# Mutating a nanobody against a YbaB/EbfC family protein

The target is a YbaB/EbfC family nucleoid-associated protein from Micromonosporaceae.

Target sequence: MTGPKFDFEDIVKTALSYRDQMAAARSELERALITGRSEDGTVTVLCNGMGRVSAVKVDPRVFDERDRDKLQQAILEAIRAAGTNAGNLVGQRMGEVEVSLS

Starting nanobody, numbered sequentially along the chain: QVQLQESGGGLVQAGSSLRLACAATGSILSVYDVGWYRQAPGKQRGMVAIIYSVGSTSYADSVKGRFTISRDNAKNTVYLQMNSLKPEDTATYYCHAENWGLLENVLESDDYWGQGTQVTVSS

Structure prediction before any mutation:
Amino acid sequence: MTGPKFDFEDIVKTALSYRDQMAAARSELERALITGRSEDGTVTVLCNGMGRVSAVKVDPRVFDERDRDKLQQAILEAIRAAGTNAGNLVGQRMGEVEVSLS
Amino acid sequence: QVQLQESGGGLVQAGSSLRLACAATGSILSVYDVGWYRQAPGKQRGMVAIIYSVGSTSYADSVKGRFTISRDNAKNTVYLQMNSLKPEDTATYYCHAENWGLLENVLESDDYWGQGTQVTVSS
């Protein structure tokens, strides 16, 4: 004779809440507008929280400089920055779900 | 019309601290990616720090651990706290703000630059 046991209905309710919160977080991430910028500021990449790229902006001064290697490096930097920012947002939103269920 | 005004620059000795401010009028800065860039004579302009609208921050390797970017939404201002200043930090510092959004289902961006504030660090 012990105190309350695992309540199966409470376990199921918690699991369904987790599923619903995860779906909401995923939907939010898909609609997010996340940028990443090269170190020299000449390239900006826009993606969503899932990492899908939707836009790239290149500063016109790039064409005046005519430096292909520098532009390629800036593009890579901007893509990496956008990916990092998207990953940070994913980590933040998933952490919030875990806390709300604890 | 968004206008950015930098302040807080000056002449200081190595090891000193300065705090730059970028105040905006004409729009709410919290929806912008806001960054500090610097340009020394004969050098290309480079990113120093950026605070993205989603809250993430990024720093140039040369300033990590010494500089901190922050946002005060109540004052519509972004700050760059610069500690342990070195002579190689001497440059004109520019504030930059860029906003991405959907307007009528078209992806749009606007960006603005301040006029710059001088930071000079003597050895």

All structures and binding outcomes here are computed predictions, not laboratory measurements.

## I50F

Problem: Binder I50, in CDR2, rests against target R37. What happens to predicted affinity when I50F enters the starting design?

Solution: It holds steady. F50 also rests against R37, apparently serving equally well despite small shifts elsewhere. The starting design remains the reference, meaning the best candidate so far.

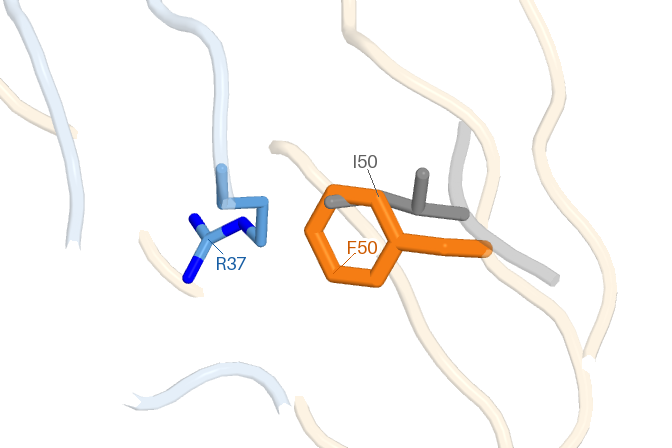
I50F beside target R37, with the old side chain gray, the new one orange and target residues blue. In every panel, a dashed line is a polar contact in that particular model; only those that persist from model to model count as bonds in the text.

## D33P

Problem: Binder D33, in CDR1, hydrogen-bonds to target T35 and forms a salt bridge with R37. Would D33P make predicted binding suffer?

Solution: Yes, and the candidate has no reliable modelled pose. Proline can make neither side-chain bond and may distort the loop. D33 stays.

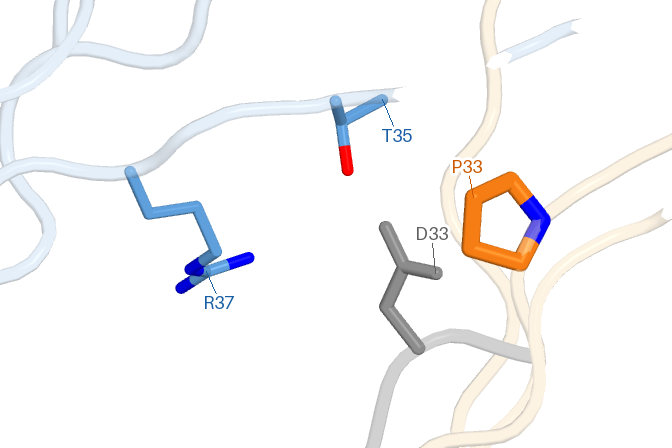
D33P with target T35 and R37.

## G101R

Problem: Binder G101, in CDR3, only grazes target L33. Does predicted binding get worse or better with G101R?

Solution: Better, most likely, so this candidate becomes the reference. R101 also just grazes L33, leaving the gain unexplained by contacts. Replacing flexible glycine may steady the loop.

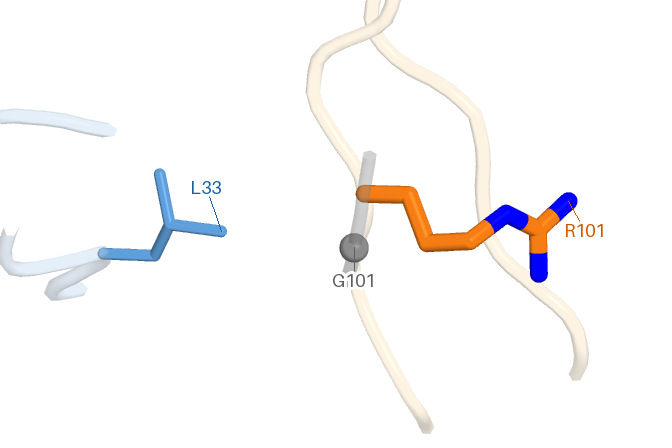
G101R beside target L33.

## Y52I

Problem: Binder Y52, in CDR2, lies against target T35, G36 and N85 and hydrogen-bonds to the R37 backbone. Is Y52I predicted to be affinity-enhancing, affinity-reducing or neutral?

Solution: Affinity-reducing. I52 touches only N85, though binder S56 gains a hydrogen bond to that residue's backbone. Isoleucine probably lacks the reach to span strand and helix. Y52 stays.

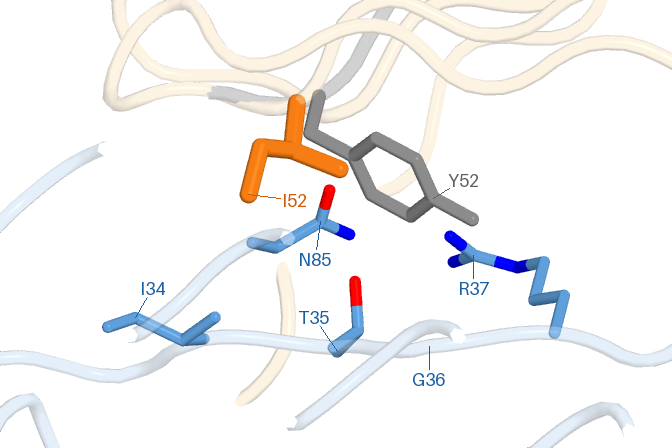
Y52I with target T35, G36, R37 and N85.

## L107Y

Problem: Binder L107, in CDR3, contacts target L46 and A55. Which way does predicted affinity move with L107Y?

Solution: Upward, giving a new reference. Y107 lies against target L33, L46 and S54 and hydrogen-bonds to S54. Its ring likely covers the two leucines well while tolerating the polar edge of this patch.

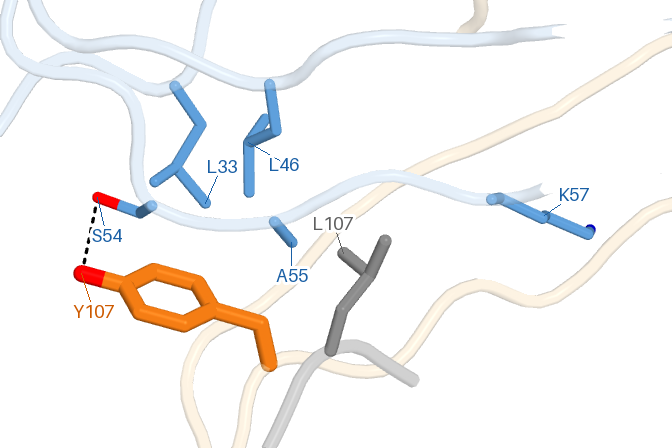
L107Y with target L33, L46, S54 and A55.

## Y52H

Problem: Binder Y52 spans target T35, G36 and N85 and bonds to the R37 backbone. How would a candidate differing only by Y52H compare in predicted affinity?

Solution: Far lower than the reference. H52 merely brushes T35 and N85, and hydrogen bonds from binder R45 to target R61 and binder S56 to target N88 disappear. A smaller, more polar ring seems unable to replace tyrosine, which stays.

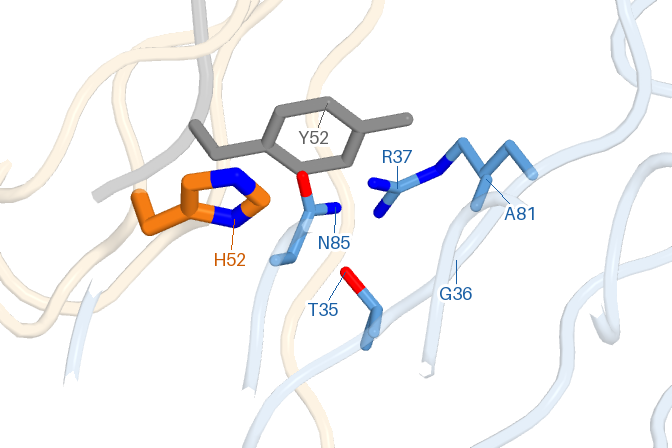
Y52H with target T35, G36, R37 and N85.

## D110S

Problem: Binder D110, in CDR3, has no lasting contact with the target. What does D110S do to predicted affinity?

Solution: It holds steady. S110 makes no lasting contact either, so the charge here probably matters little. The reference is unchanged.

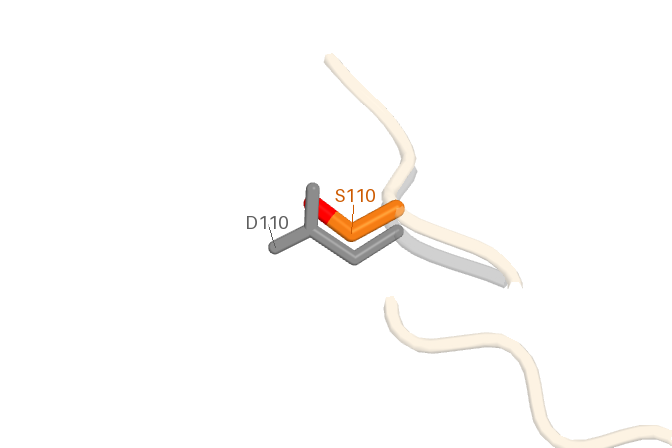
D110S, with no target residue near enough to draw.

## Y107R

Problem: Binder Y107 covers target L33, L46 and S54 and hydrogen-bonds to S54. Would predicted binding suffer with Y107R?

Solution: Yes, severely. R107 keeps the S54 bond and touches L46 and A55, but leaves L33. A positive charge probably sits poorly on this largely hydrophobic patch. Y107 stays.

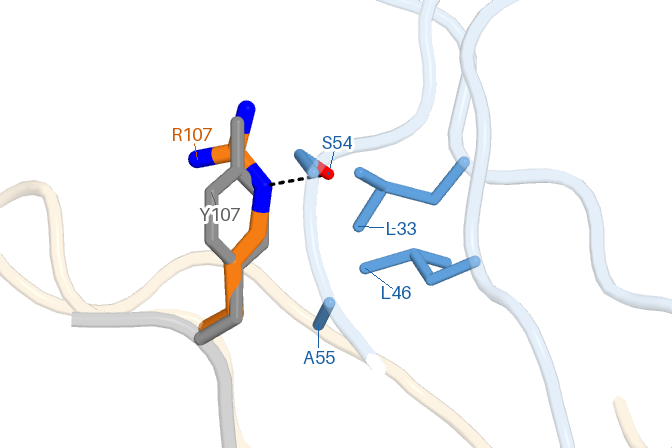
Y107R with target L33, L46, S54 and A55.

## D111E

Problem: Binder D111, in CDR3, forms a salt bridge with target K57. Is predicted binding worse or better with D111E?

Solution: Most likely neither. E111 keeps the bridge, presumably because the flexible lysine accommodates either length. The reference keeps D111.

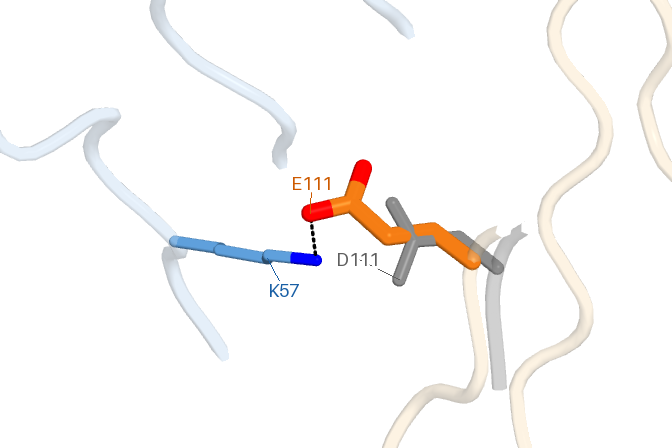
D111E beside target K57.

## E98A

Problem: Binder E98, in CDR3, forms salt bridges with target R37 and K57. Does E98A enhance predicted affinity, reduce it or leave it alone?

Solution: It reduces it. A98 only skims R37 and makes neither bridge. These two positive side chains likely need an acidic partner, and E98 stays.

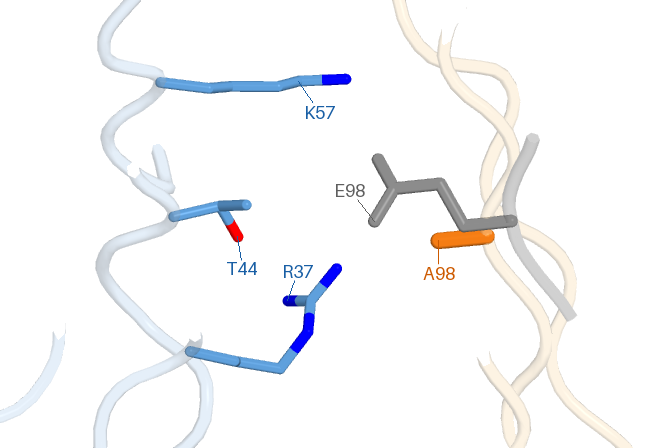
E98A with target R37 and K57.

## Y32N

Problem: Binder Y32, in CDR1, makes no consistent target contact. In which direction does Y32N move predicted affinity?

Solution: Upward, and this candidate becomes the reference. N32 hydrogen-bonds to the target L33 backbone and rests on T35; its compact amide probably fits the strand's edge better than a bulky ring. Binder V54 also gains contact with target N85, while binder S56 loses its bond to target N88.

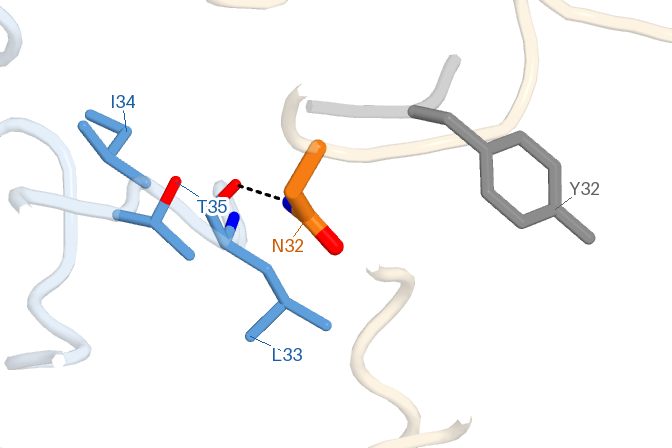
Y32N with target L33, I34 and T35, the old binder overlaid on the new pose.

## S53G

Problem: Binder S53, in CDR2, has no persistent target contact. How would a candidate carrying S53G compare in predicted affinity?

Solution: Lower than the reference. G53 is likewise out of contact, but binder N32 loses both its contacts and binder D33 its salt bridge with target R37. Serine may help hold the neighboring loops in shape, and it stays.

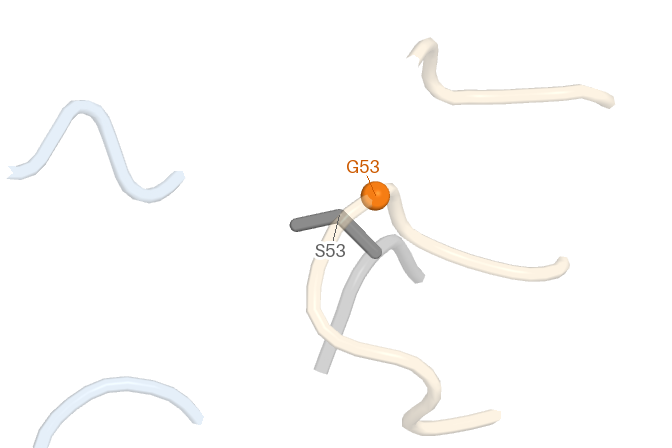
S53G, with no target residue within drawing range.

## S58N

Problem: Binder S58, in CDR2, does not consistently reach the target. What happens to predicted affinity with S58N?

Solution: It holds steady. N58 brushes target E39, probably too lightly to matter. The reference stands.

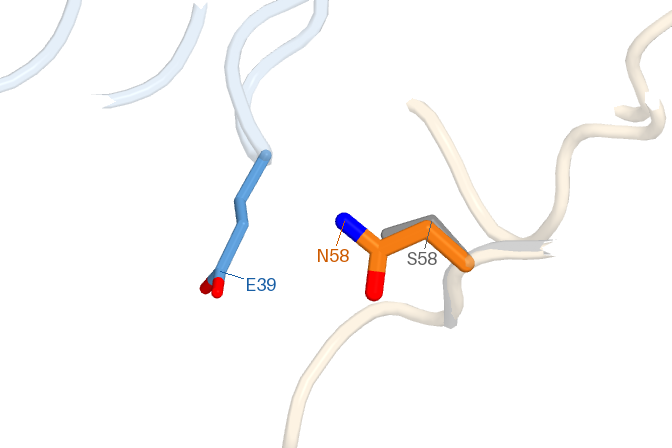
S58N beside target E39.

## V54L

Problem: Binder V54, in CDR2, nestles against target helix residues N85 and L89, and its backbone hydrogen-bonds to Q92. Would V54L hurt predicted binding?

Solution: Yes, greatly. L54 retains only L89, binder N32 loses its contacts, and binder D33 loses its bridge to target R37. New contacts from binder Q44 to target K70 and binder W100 to target T44 do not compensate. The longer side chain may shift the whole binder. V54 stays.

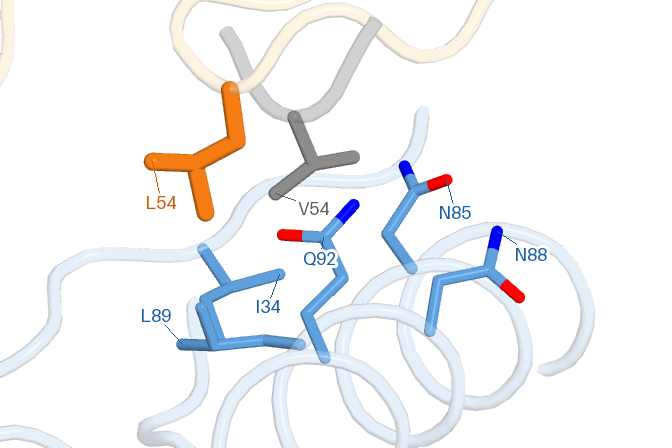
V54L with target N85, L89 and Q92.

## R101E

Problem: Binder R101 only grazes target L33. Does predicted binding get worse or better with R101E?

Solution: Most likely neither. E101 grazes L33 too. Tolerance of the opposite charge suggests that the earlier gain came from replacing glycine rather than adding positive charge. The reference keeps R101.

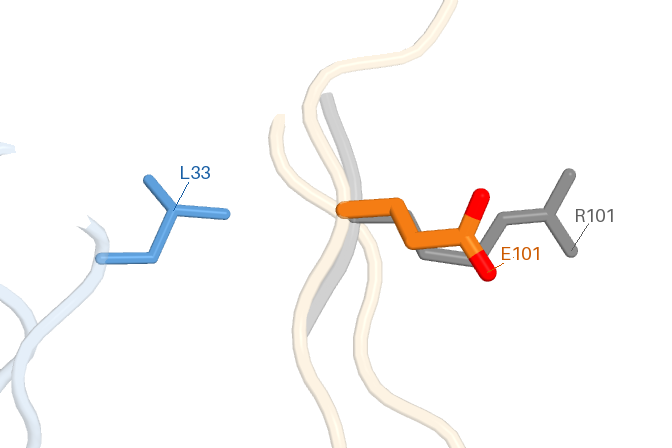
R101E beside target L33.

## Y52L

Problem: Binder Y52 contacts target T35, G36, N85 and the R37 backbone. Classify Y52L by its predicted effect on affinity.

Solution: Strongly affinity-reducing. L52 reaches only N85. Among other shifts, binder N32 loses its contacts, and binder R45 trades its backbone bond to target R61 for a close approach of like charges. Tyrosine's large ring and hydroxyl both seem to matter, so it stays.

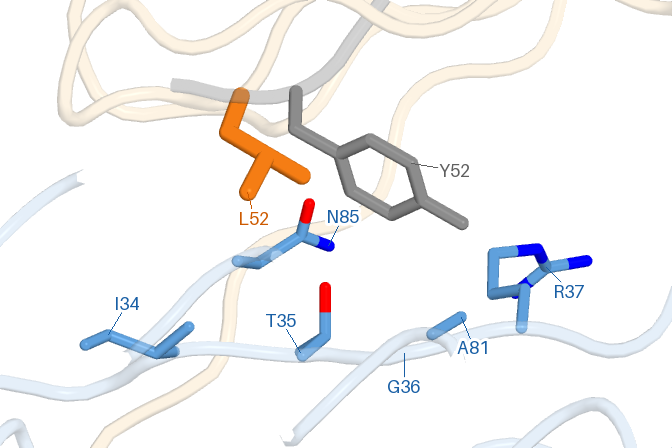
Y52L with target T35, G36, R37 and N85.

## S56T

Problem: Binder S56, in CDR2, hydrogen-bonds to target N85. Which way does predicted affinity move with S56T?

Solution: Nowhere; it stays put. T56 bonds to both N85 and N88, but the extra bond brings no clear gain, perhaps because water competes for it. The reference keeps S56.

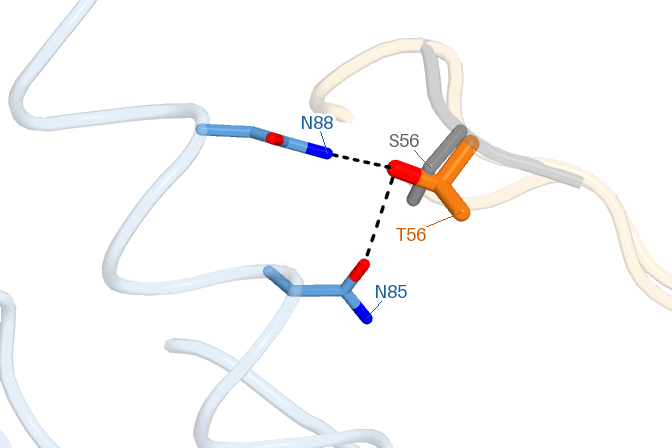
S56T with target N85 and N88.

## Y107G

Problem: Binder Y107 lies across target L33, L46 and S54. Imagine a candidate differing only by Y107G: how would its predicted affinity compare?

Solution: Lower than the reference. G107 makes only a backbone-to-backbone hydrogen bond with S54. Binder L102 reaches target L33 and binder W100 reaches target T44, but binder N32 loses its contacts. Losing the ring probably leaves the hydrophobic patch poorly covered. Y107 stays.

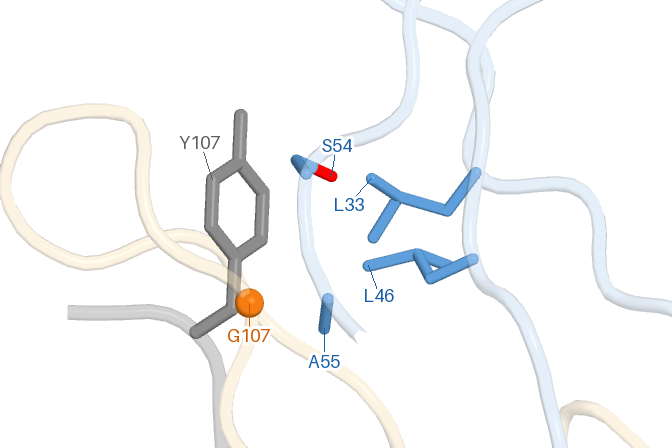
Y107G with target L33, L46 and S54.

## The final design

The best candidate carries G101R, L107Y and Y32N. It is predicted to bind far better than the starting design, with a confidently modelled interface.

Final sequence: QVQLQESGGGLVQAGSSLRLACAATGSILSVNDVGWYRQAPGKQRGMVAIIYSVGSTSYADSVKGRFTISRDNAKNTVYLQMNSLKPEDTATYYCHAENWRLLENVYESDDYWGQGTQVTVSS

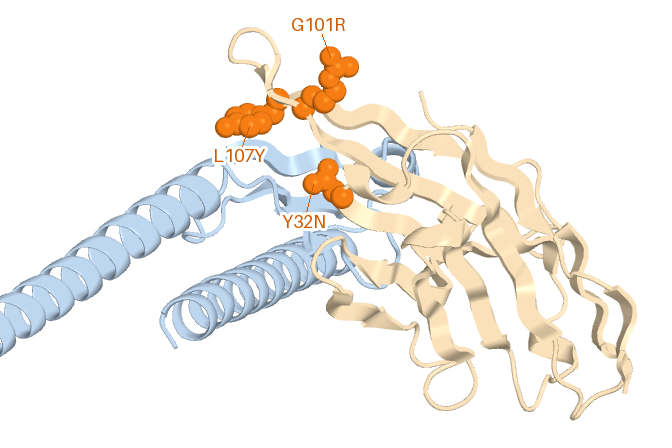
The final complex, with the target pale blue, the binder pale orange and the mutated side chains as orange spheres.

## What this target wants from a binder

The predictions favor acidic side chains facing target R37 and K57: aspartate at binder 33, glutamate at 98, and either at 111. They favor tyrosine at binder 52, spanning target T35 to R37 and N85, and at 107, covering target L33 and L46 beside the untested binder W100. Compact residues suit binder 32, where asparagine meets the target backbone, and 54, where valine meets the helix.

Binder positions 50, 56, 58 and 110 tolerate the mutations tried, and 101 accepts either charge. The predictions argue against proline at binder 33, alanine at 98, leucine at 54, arginine at 107, smaller residues at 52, and glycine at 53, 101 or 107.